# Tuning a minibinder against a DUF1488 protein

The target is a DUF1488 domain-containing protein from Rhodopseudomonas, possibly one domain of the full protein. Its site spans several strands, neighbouring helices and a long loop, with both hydrophobic and charged side chains. The starting design is a helical minibinder of 89 residues.

Target sequence: MAFTSGSFQGYDEDRSVVLFSMINGDSEVPCAISADAMDFIDGAKRTAPAQREQQFMRLRASIESRAERKFARAELEGRPAGIILRSIDFR

Starting binder: SREEARRAREQLERLMRFIERSGGRDPNVIKIFENFLEQARAKGFISREEARSYMERVERLKERAERDEGAEEEEESLFDLLFDAERNQ

Structure prediction before any mutation:
């Protein structure tokens, strides 16, 4: 079962998350990763909001790999059901 | 393996609970469930009869959702509710 790259959808500054999607067959699975999680992966301390898209693109392979592992276990959250990545997912 | 089959059933039940909580109104999670179900059936982790039983449960939920069309009011973004835990670190 394929779980592949979708699209970058934006940085939500109010919630401090990047929104993106992954593709599973015909489904576009909504995903999010916290700013703190990205800083943890990157080793960054102070990433400006304007840098968050570039940060996501730099880390994309790592982020999507972790999302795939959650999806494979059906660890979905929220409405709409999707994958949410937090700092603890990378420790 | 037998552990893979057990894990596949756990995953299907987890998704079924998600479908039930949404009252059958989230077509994206239903499609995800169907993909997991077909994969499990194709690999022999569940029988054809079990797969049919799962699909009957889903169809009943979808029929219930259609019956309640006039009461269908929930539609706001729910992603907003998911991220508070990270901020409390």
């Amino acid at each position: 079962m394929a779980f592949t790259s979708g699209s970058f959808q934006g940085y939500d500054e109010d919630r401090s998350v990047v929104l993106f999607s992954m593709i599973n067959g015909d489904s576009e699975v909504p995903c999010a990763i916290s700013a703190d999680a990205m800083d943890f992966i990157d080793g960054a301390k102070r990433t400006a909001p304007a840098q968050r898209e570039q940060q996501f693109m730099r880390l994309r392979a790592s982020i999507e790999s972790r999302a795939e592992r959650k999806f494979a276990r059906a660890e979905l959250e929220g409405r709409p059901a999707g994958i949410i990545l937090r700092s603890i997912d990378f420790r | 393996s037998r552990e893979e089959a057990r894990r596949a059933r756990e995953q299907l039940e987890r998704l079924m609970r998600f479908i039930e909580r949404s009252g059958g109104r989230d077509p994206n999670v239903i499609k995800i469930f169907e993909n997991f179900l077909e994969q499990a059936r194709a690999k022999g982790f569940i029988s054809r009869e079990e797969a049919r039983s799962y699909m009957e449960r889903v169809e009943r939920l979808k029929e219930r959702a259609e019956r309640d069309e006039g009461a269908e009011e929930e539609e706001e973004s729910l992603f907003d509710l998911l991220f508070d835990a990270e901020r409390n670190q």

All structures and changes in binding described here are computed, not measured. Every substitution is in the binder, and each variant is compared with the parent sequence, the best design up to that point.

## Q to M at position 11, D to Y at position 80, L to Q at position 82

This variant is predicted to destabilize the complex. In helix 1, M11 stays against target R73 and A74 but cannot form the hydrogen bond that Q11 makes to the backbone of target A72. In helix 4, Y80 gives up a salt bridge with target R15, and polar Q82 abandons the leucine's packing on target E77, G78 and I84. Any of these losses could be responsible, and the starting design remains the parent.

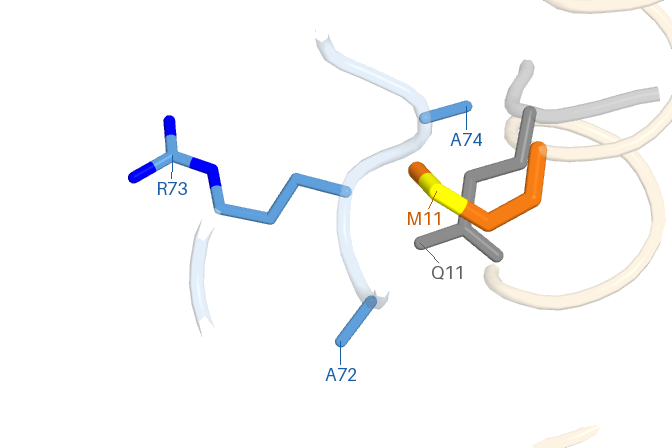
Q to M at position 11 beside target A72, R73 and A74, with the old side chain gray, the new one orange and target residues blue. In every panel, a dashed line is a polar contact in that particular model; only those that persist from model to model count as bonds in the text.

## R to W at position 14, R to E at position 21

Predicted binding is sharply reduced, and the pair is dropped. In the parent, binder R14 hydrogen-bonds to the backbone of target R73 and rests on target A74, while binder R21 only grazes target R79. The variant cannot be placed reliably on the target, so what the new helix 1 side chains do is unknown.

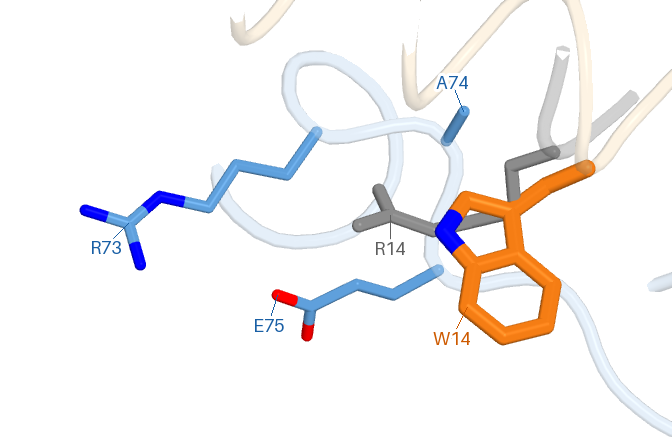
R to W at position 14 near target R73, A74 and E75, with the variant laid onto the parent's pose.

## F to L at position 18, L to V at position 82, F to Q at position 83

By the model, this variant is more likely to bind. All three side chains shrink. Binder L18 keeps target L76 but releases target E77 and A81, V82 turns to target V17, and Q83 leaves the phenylalanine's place on target V17 and A32. Less bulk may let the helices settle better, though no single substitution can be credited. The variant becomes the parent sequence.

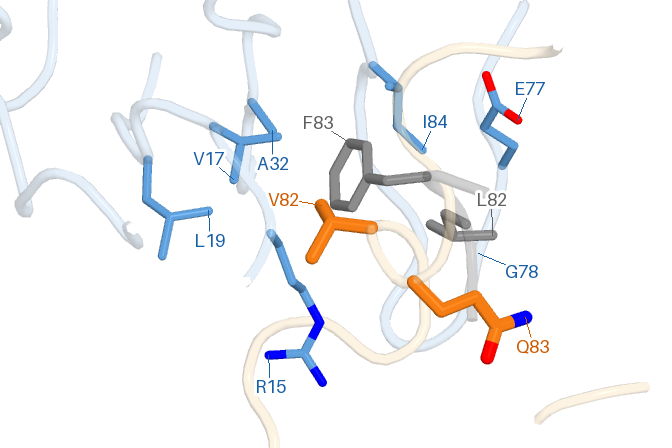
L to V at position 82 and F to Q at position 83, with target R15, V17, A32 and I84.

## L to I at position 78, E to D at position 86

Predicted binding is essentially unchanged. Binder I78 lies against target P30 as the leucine does, and the shorter D86 retains hydrogen bonds to target S34 and S87. Both substitutions preserve the local chemistry, which probably explains the tolerance. The parent is kept.

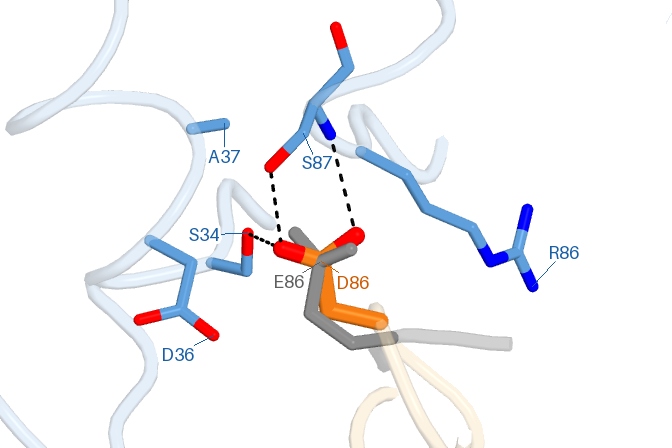
E to D at position 86 among target S34, D36, R86 and S87.

## F to Y at position 36, Q to L at position 83, A to Y at position 85

Together these are predicted to destabilize the complex. Binder F36, in helix 2, nestles among target M1, F71, A72 and A74, whereas Y36 holds only M1. In helix 4, L83 and Y85 come closer to target R15 and R86 respectively, apparently without compensating. None is carried forward.

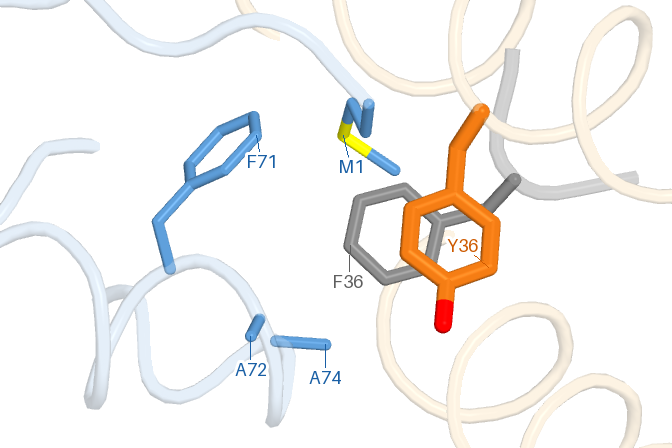
F to Y at position 36 with target M1, F71, A72 and A74.

## N to T at position 35, F to S at position 79

Predicted binding is improved. Binder T35 trades a hydrogen bond with target N24 for packing against target M1, and S79 sits by target R15 where the phenylalanine leaned on target L19. Binder L78 now reaches target A32, and binder E76 forms a backbone-to-backbone hydrogen bond with target R79. Removing the ring may let helix 4 seat more closely, although the threonine could also contribute. Both substitutions enter the parent sequence.

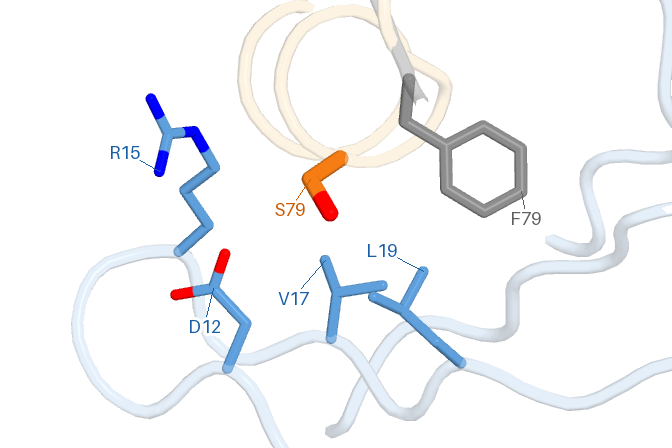
F to S at position 79 near target D12, R15, V17 and L19, with the old binder laid onto the new pose.

## Q to Y at position 11, K to N at position 31, D to E at position 80

The model finds this variant about as likely to bind as its parent, which stays. Binder Y11 remains against target A74 and hydrogen-bonds to the backbone of target F71. Binder position 31 is marginal to the interface with either residue, and E80 preserves the salt bridge to target R15, suggesting some latitude in the length of this acid.

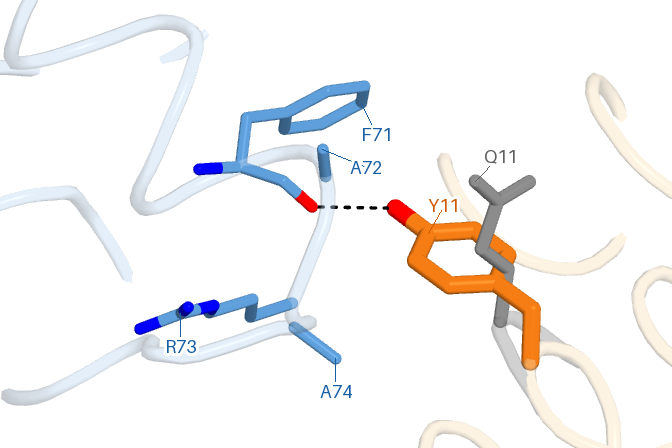
Q to Y at position 11 beside target F71 to A74, with the old binder laid onto the new pose.

## E to H at position 76, L to F at position 78, E to Y at position 86

A large destabilization is predicted, and the set is discarded. In the binder's loop, H76 loses the backbone bond to target R79. Binder F78 picks up that bond and spreads onto target L19 and I83, while Y86 exchanges hydrogen bonds with target S34 and S87 for one with target D36. The ring's broader packing evidently does not rescue the combination.

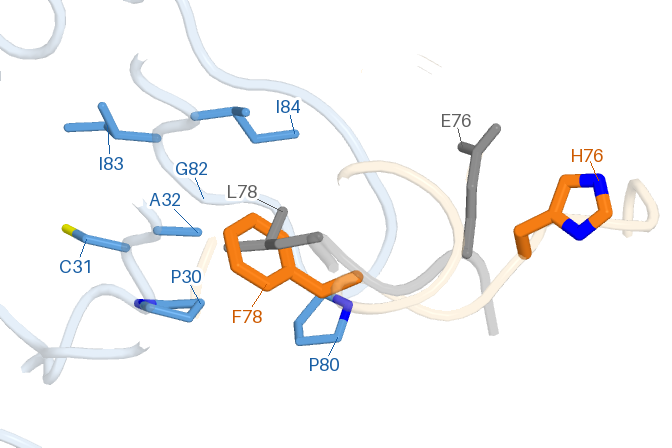
L to F at position 78 and E to H at position 76, with target P30, A32, P80 and I84.

## D to N at position 26, E to D at position 74, E to K at position 76

This variant is much less likely to bind, by the model. Binder N26 loses the aspartate's hydrogen bond to the backbone of target A81, D74 drifts away from target R79, and K76 no longer pairs with that arginine's backbone. Making these loops more positive may disfavor their approach to the arginine. The parent is retained.

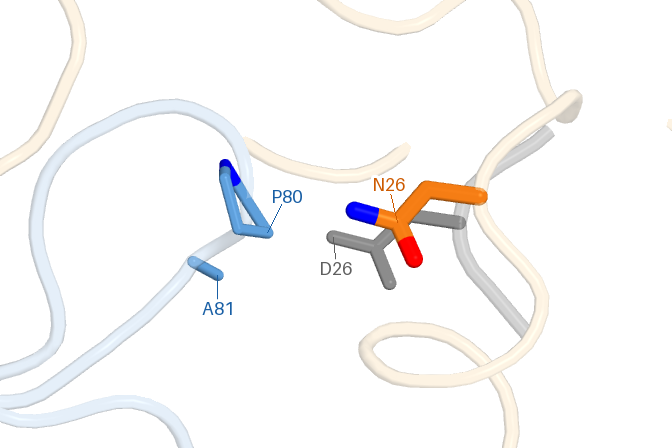
D to N at position 26 next to target P80 and A81.

## F to Y at position 36

On its own, this substitution greatly reduces predicted binding and is not kept. The added hydroxyl finds hydrogen bonds to the backbone of target F71, A72 and A74, but the ring no longer packs against target F71. Burying a hydroxyl means stripping away its water, and that cost, along with the lost aromatic contact, plausibly outweighs the new bonds.

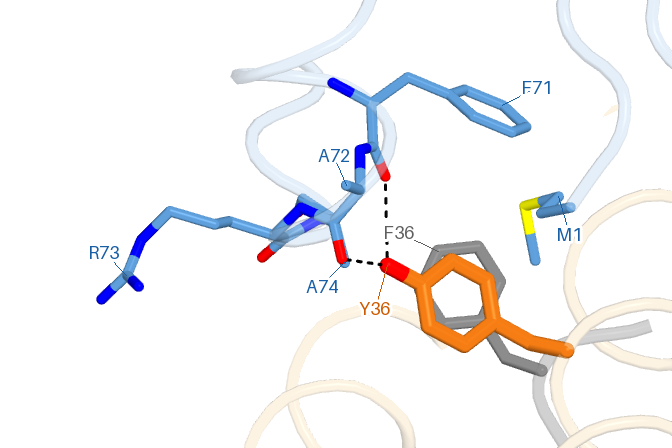
F to Y at position 36 among target M1 and F71 to A74.

## L to M at position 18, L to M at position 78, V to G at position 82

The complex is predicted to be strongly destabilized. Binder M18 still meets target L76, but M78 keeps only target P30 from a patch that includes target C31, A32, G82 and I84. Binder G82 has no side chain to cover target V17, S34 and I84, and glycine tends to weaken helices. The salt bridge from binder D80 also disappears, suggesting that helix 4 has loosened. The parent stands.

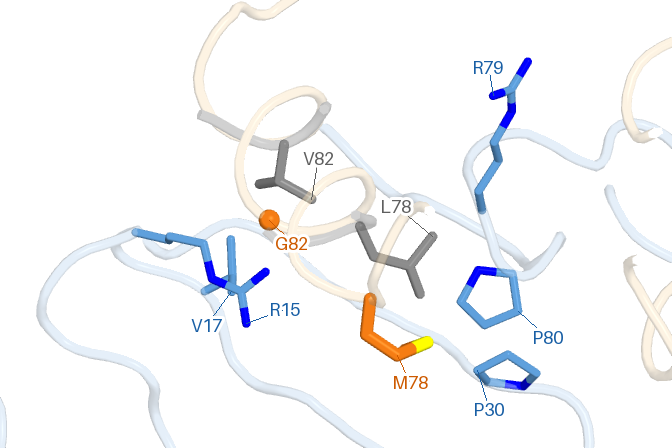
L to M at position 78 and V to G at position 82 near target V17 and P30, with the old binder laid onto the new pose.

## R to I at position 21, S to A at position 79, L to A at position 81

Predicted binding is reduced, so these are left behind. Binder I21 removes a positive charge near target R79, which should help, and A79 touches target R15 and V17. However, A81 is too short to replace the leucine against target E77 and I84, and binder E76 loses its backbone bond. Those losses may dominate.

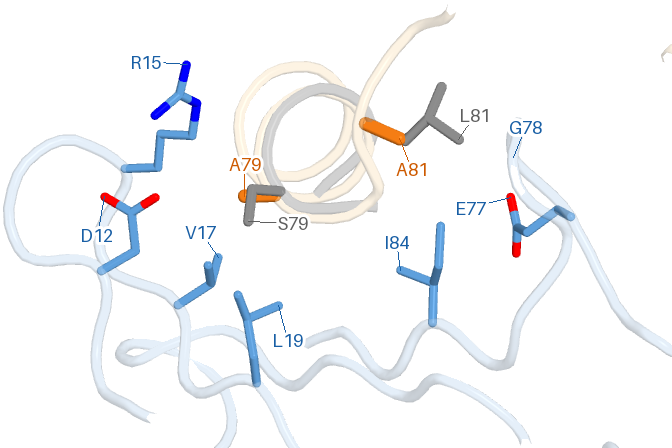
S to A at position 79 and L to A at position 81, with target R15, V17, E77 and I84.

## L to F at position 15, L to I at position 81

The model rates this variant far less likely to bind, and it is set aside. Binder F15 reaches target F71 as well as A74, but neighbouring Q11 comes off target R73 and A74. Binder I81 keeps target I84 and loses target E77. The ring may displace helix 1, or the branched isoleucine may fit poorly.

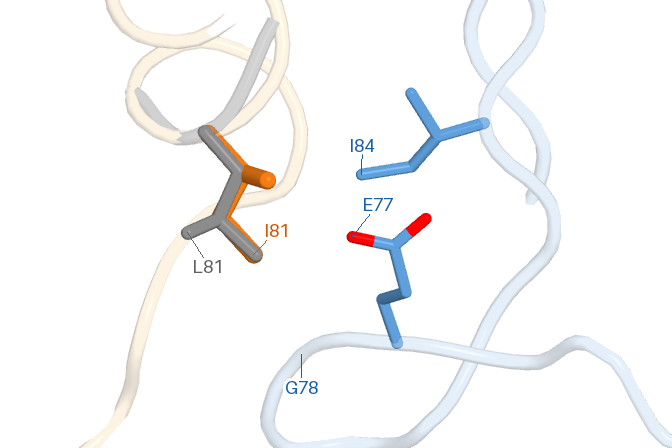
L to I at position 81 beside target E77, G78 and I84.

## F to W at position 36, S to T at position 79, Q to K at position 89

This set is predicted to destabilize the complex and is not adopted. Binder W36 touches the same residues as the phenylalanine, T79 hydrogen-bonds to target R15 and extends to target D12, V17 and L19, and position 89 stays clear of the target. The contacts do not explain the decline, though crowding is possible.

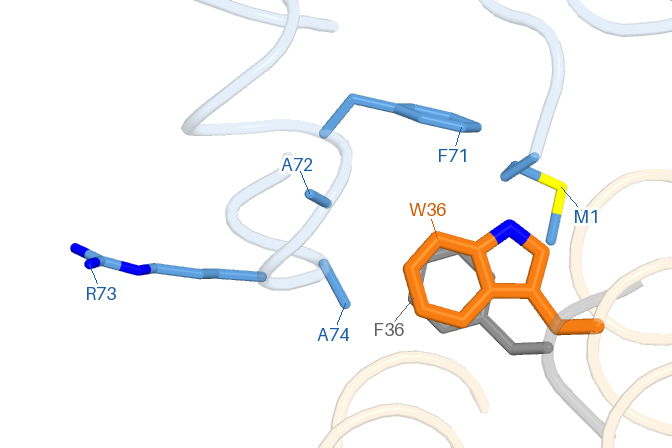
F to W at position 36 among target M1 and F71 to A74.

## F to Y at position 36, E to K at position 76, A to P at position 85

Predicted binding falls steeply, and the parent remains. No dependable pose emerges, so the new contacts cannot be read. Binder Y36 is already unfavorable alone, K76 reverses a charge near target R79, and proline could disrupt helix 4 where binder A85 meets target R86.

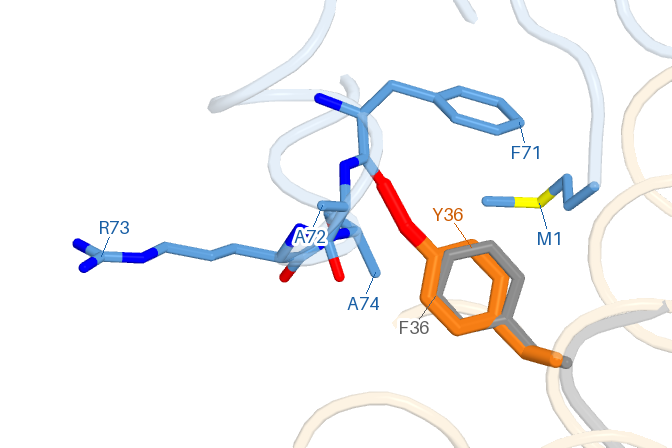
F to Y at position 36 with target M1 and F71 to A74.

## I to F at position 32

This substitution is predicted to destabilize the complex severely. In helix 2, the ring keeps target F71 and adds target V29, L76 and A81. Meanwhile, binder F36 loses target F71 and A72, and binder N28 loses its bond to the backbone of target E28. The larger side chain seems to gain contacts at its neighbours' expense, so isoleucine stays.

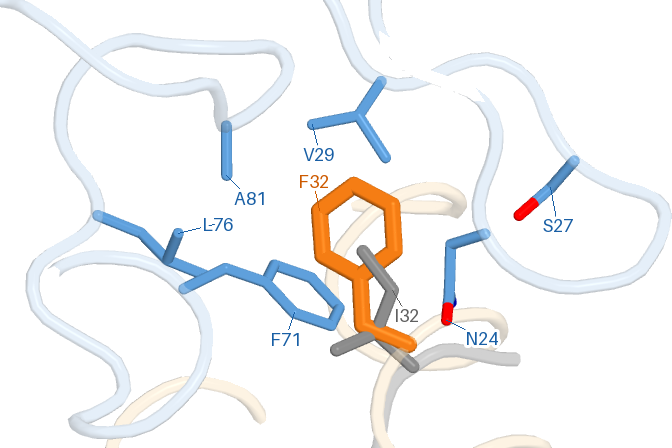
I to F at position 32 with target V29, F71, L76 and A81.

## E to V at position 73

The change is predicted to stabilize the complex. This binder loop residue gives up a salt bridge with target R79 and packs against the arginine instead. Binder N28 gains a hydrogen bond to target S27, and binder V82 reaches target A32. An exposed salt bridge often contributes little because water competes for both charges, so nonpolar contact may be worth more here. V73 joins the parent sequence.

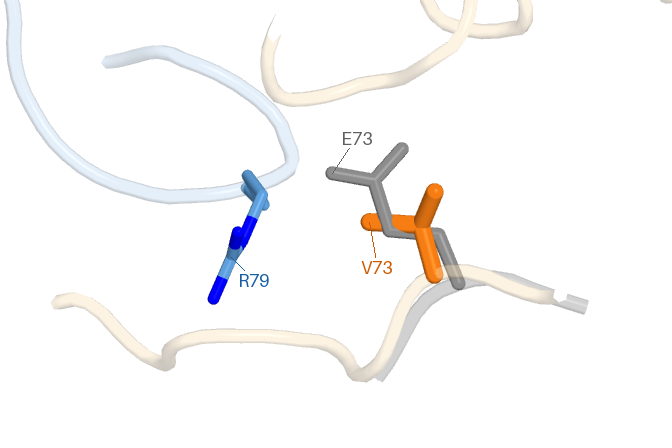
E to V at position 73 against target R79.

## E to L at position 86

Predicted binding is greatly reduced. Binder E86 hydrogen-bonds to target S34 and to both the side chain and backbone of target S87, whereas leucine only brushes the surface. Those bonds appear to matter more than any repulsion from nearby target D36, consistent with the earlier tolerance of aspartate. The glutamate is kept.

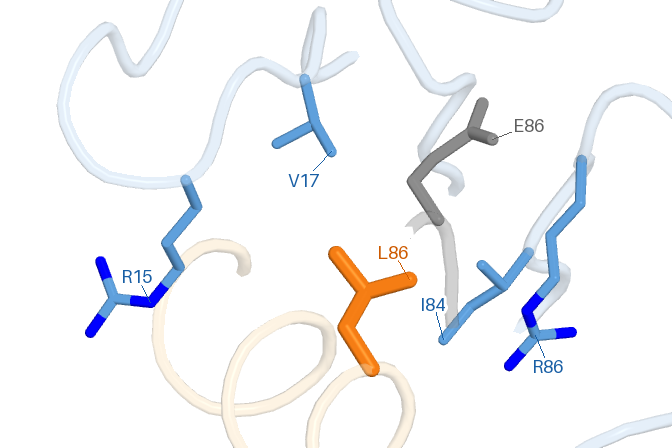
E to L at position 86 near target R15, V17, I84 and R86, with the old binder laid onto the new pose.

## Q to T at position 11, L to M at position 15, S to F at position 79

By the model, binding becomes much less likely, and the variant is dropped. Binder T11 bonds to the backbone of target A72 but leaves target R73 and A74, while M15 stays on target A74. Binder F79 moves to target P30, forfeiting the serine's hydrogen bond to target D12 and its contact with target R15. This fits a preference for serine, though the helix 1 substitutions may share the cost.

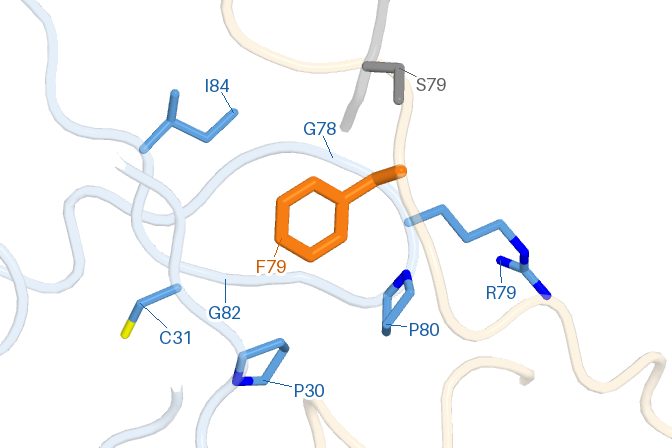
S to F at position 79 near target P30, R79 and I84, with the old binder laid onto the new pose.

## What the predictions favor for this target

The best design carries F to L at position 18, N to T at position 35, E to V at position 73, F to S at position 79, L to V at position 82 and F to Q at position 83. Its interface is modelled with confidence, and its predicted binding is much improved over the start.

Final binder: SREEARRAREQLERLMRLIERSGGRDPNVIKIFETFLEQARAKGFISREEARSYMERVERLKERAERDEGAEVEEESLSDLVQDAERNQ

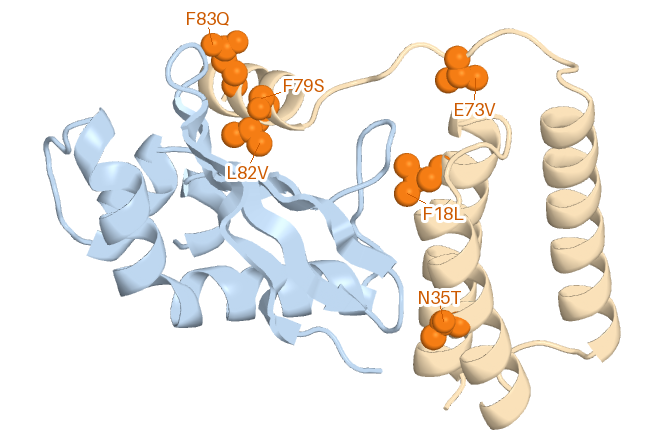
The final complex, with the target pale blue, the binder pale orange and side chains that differ from the start as orange spheres.

The predictions favor hydrophobic side chains of well-matched size. Binder I32 and F36 cover target F71, and single substitutions argue against a ring at 32 or a hydroxyl on the ring at 36. Binder L15 and L18 meet target A74 and L76, while L78, L81 and V82 cover the surface around target A32 and I84. Small, polar S79 suits the space beside target D12 and R15. The support for these helix 1 and helix 4 choices comes from combined substitutions and is less certain.

Among polar contacts, the model favors an acid at binder position 86 for target S34 and S87 and, more tentatively, another at 80 for target R15. Binder D26 and E76 are worth retaining for their bonds to the target's backbone, while valine is preferred to glutamate at binder position 73. The changes to avoid are those that strip these hydrogen bonds, hollow out helix 4's packing or add bulk that displaces neighbouring side chains.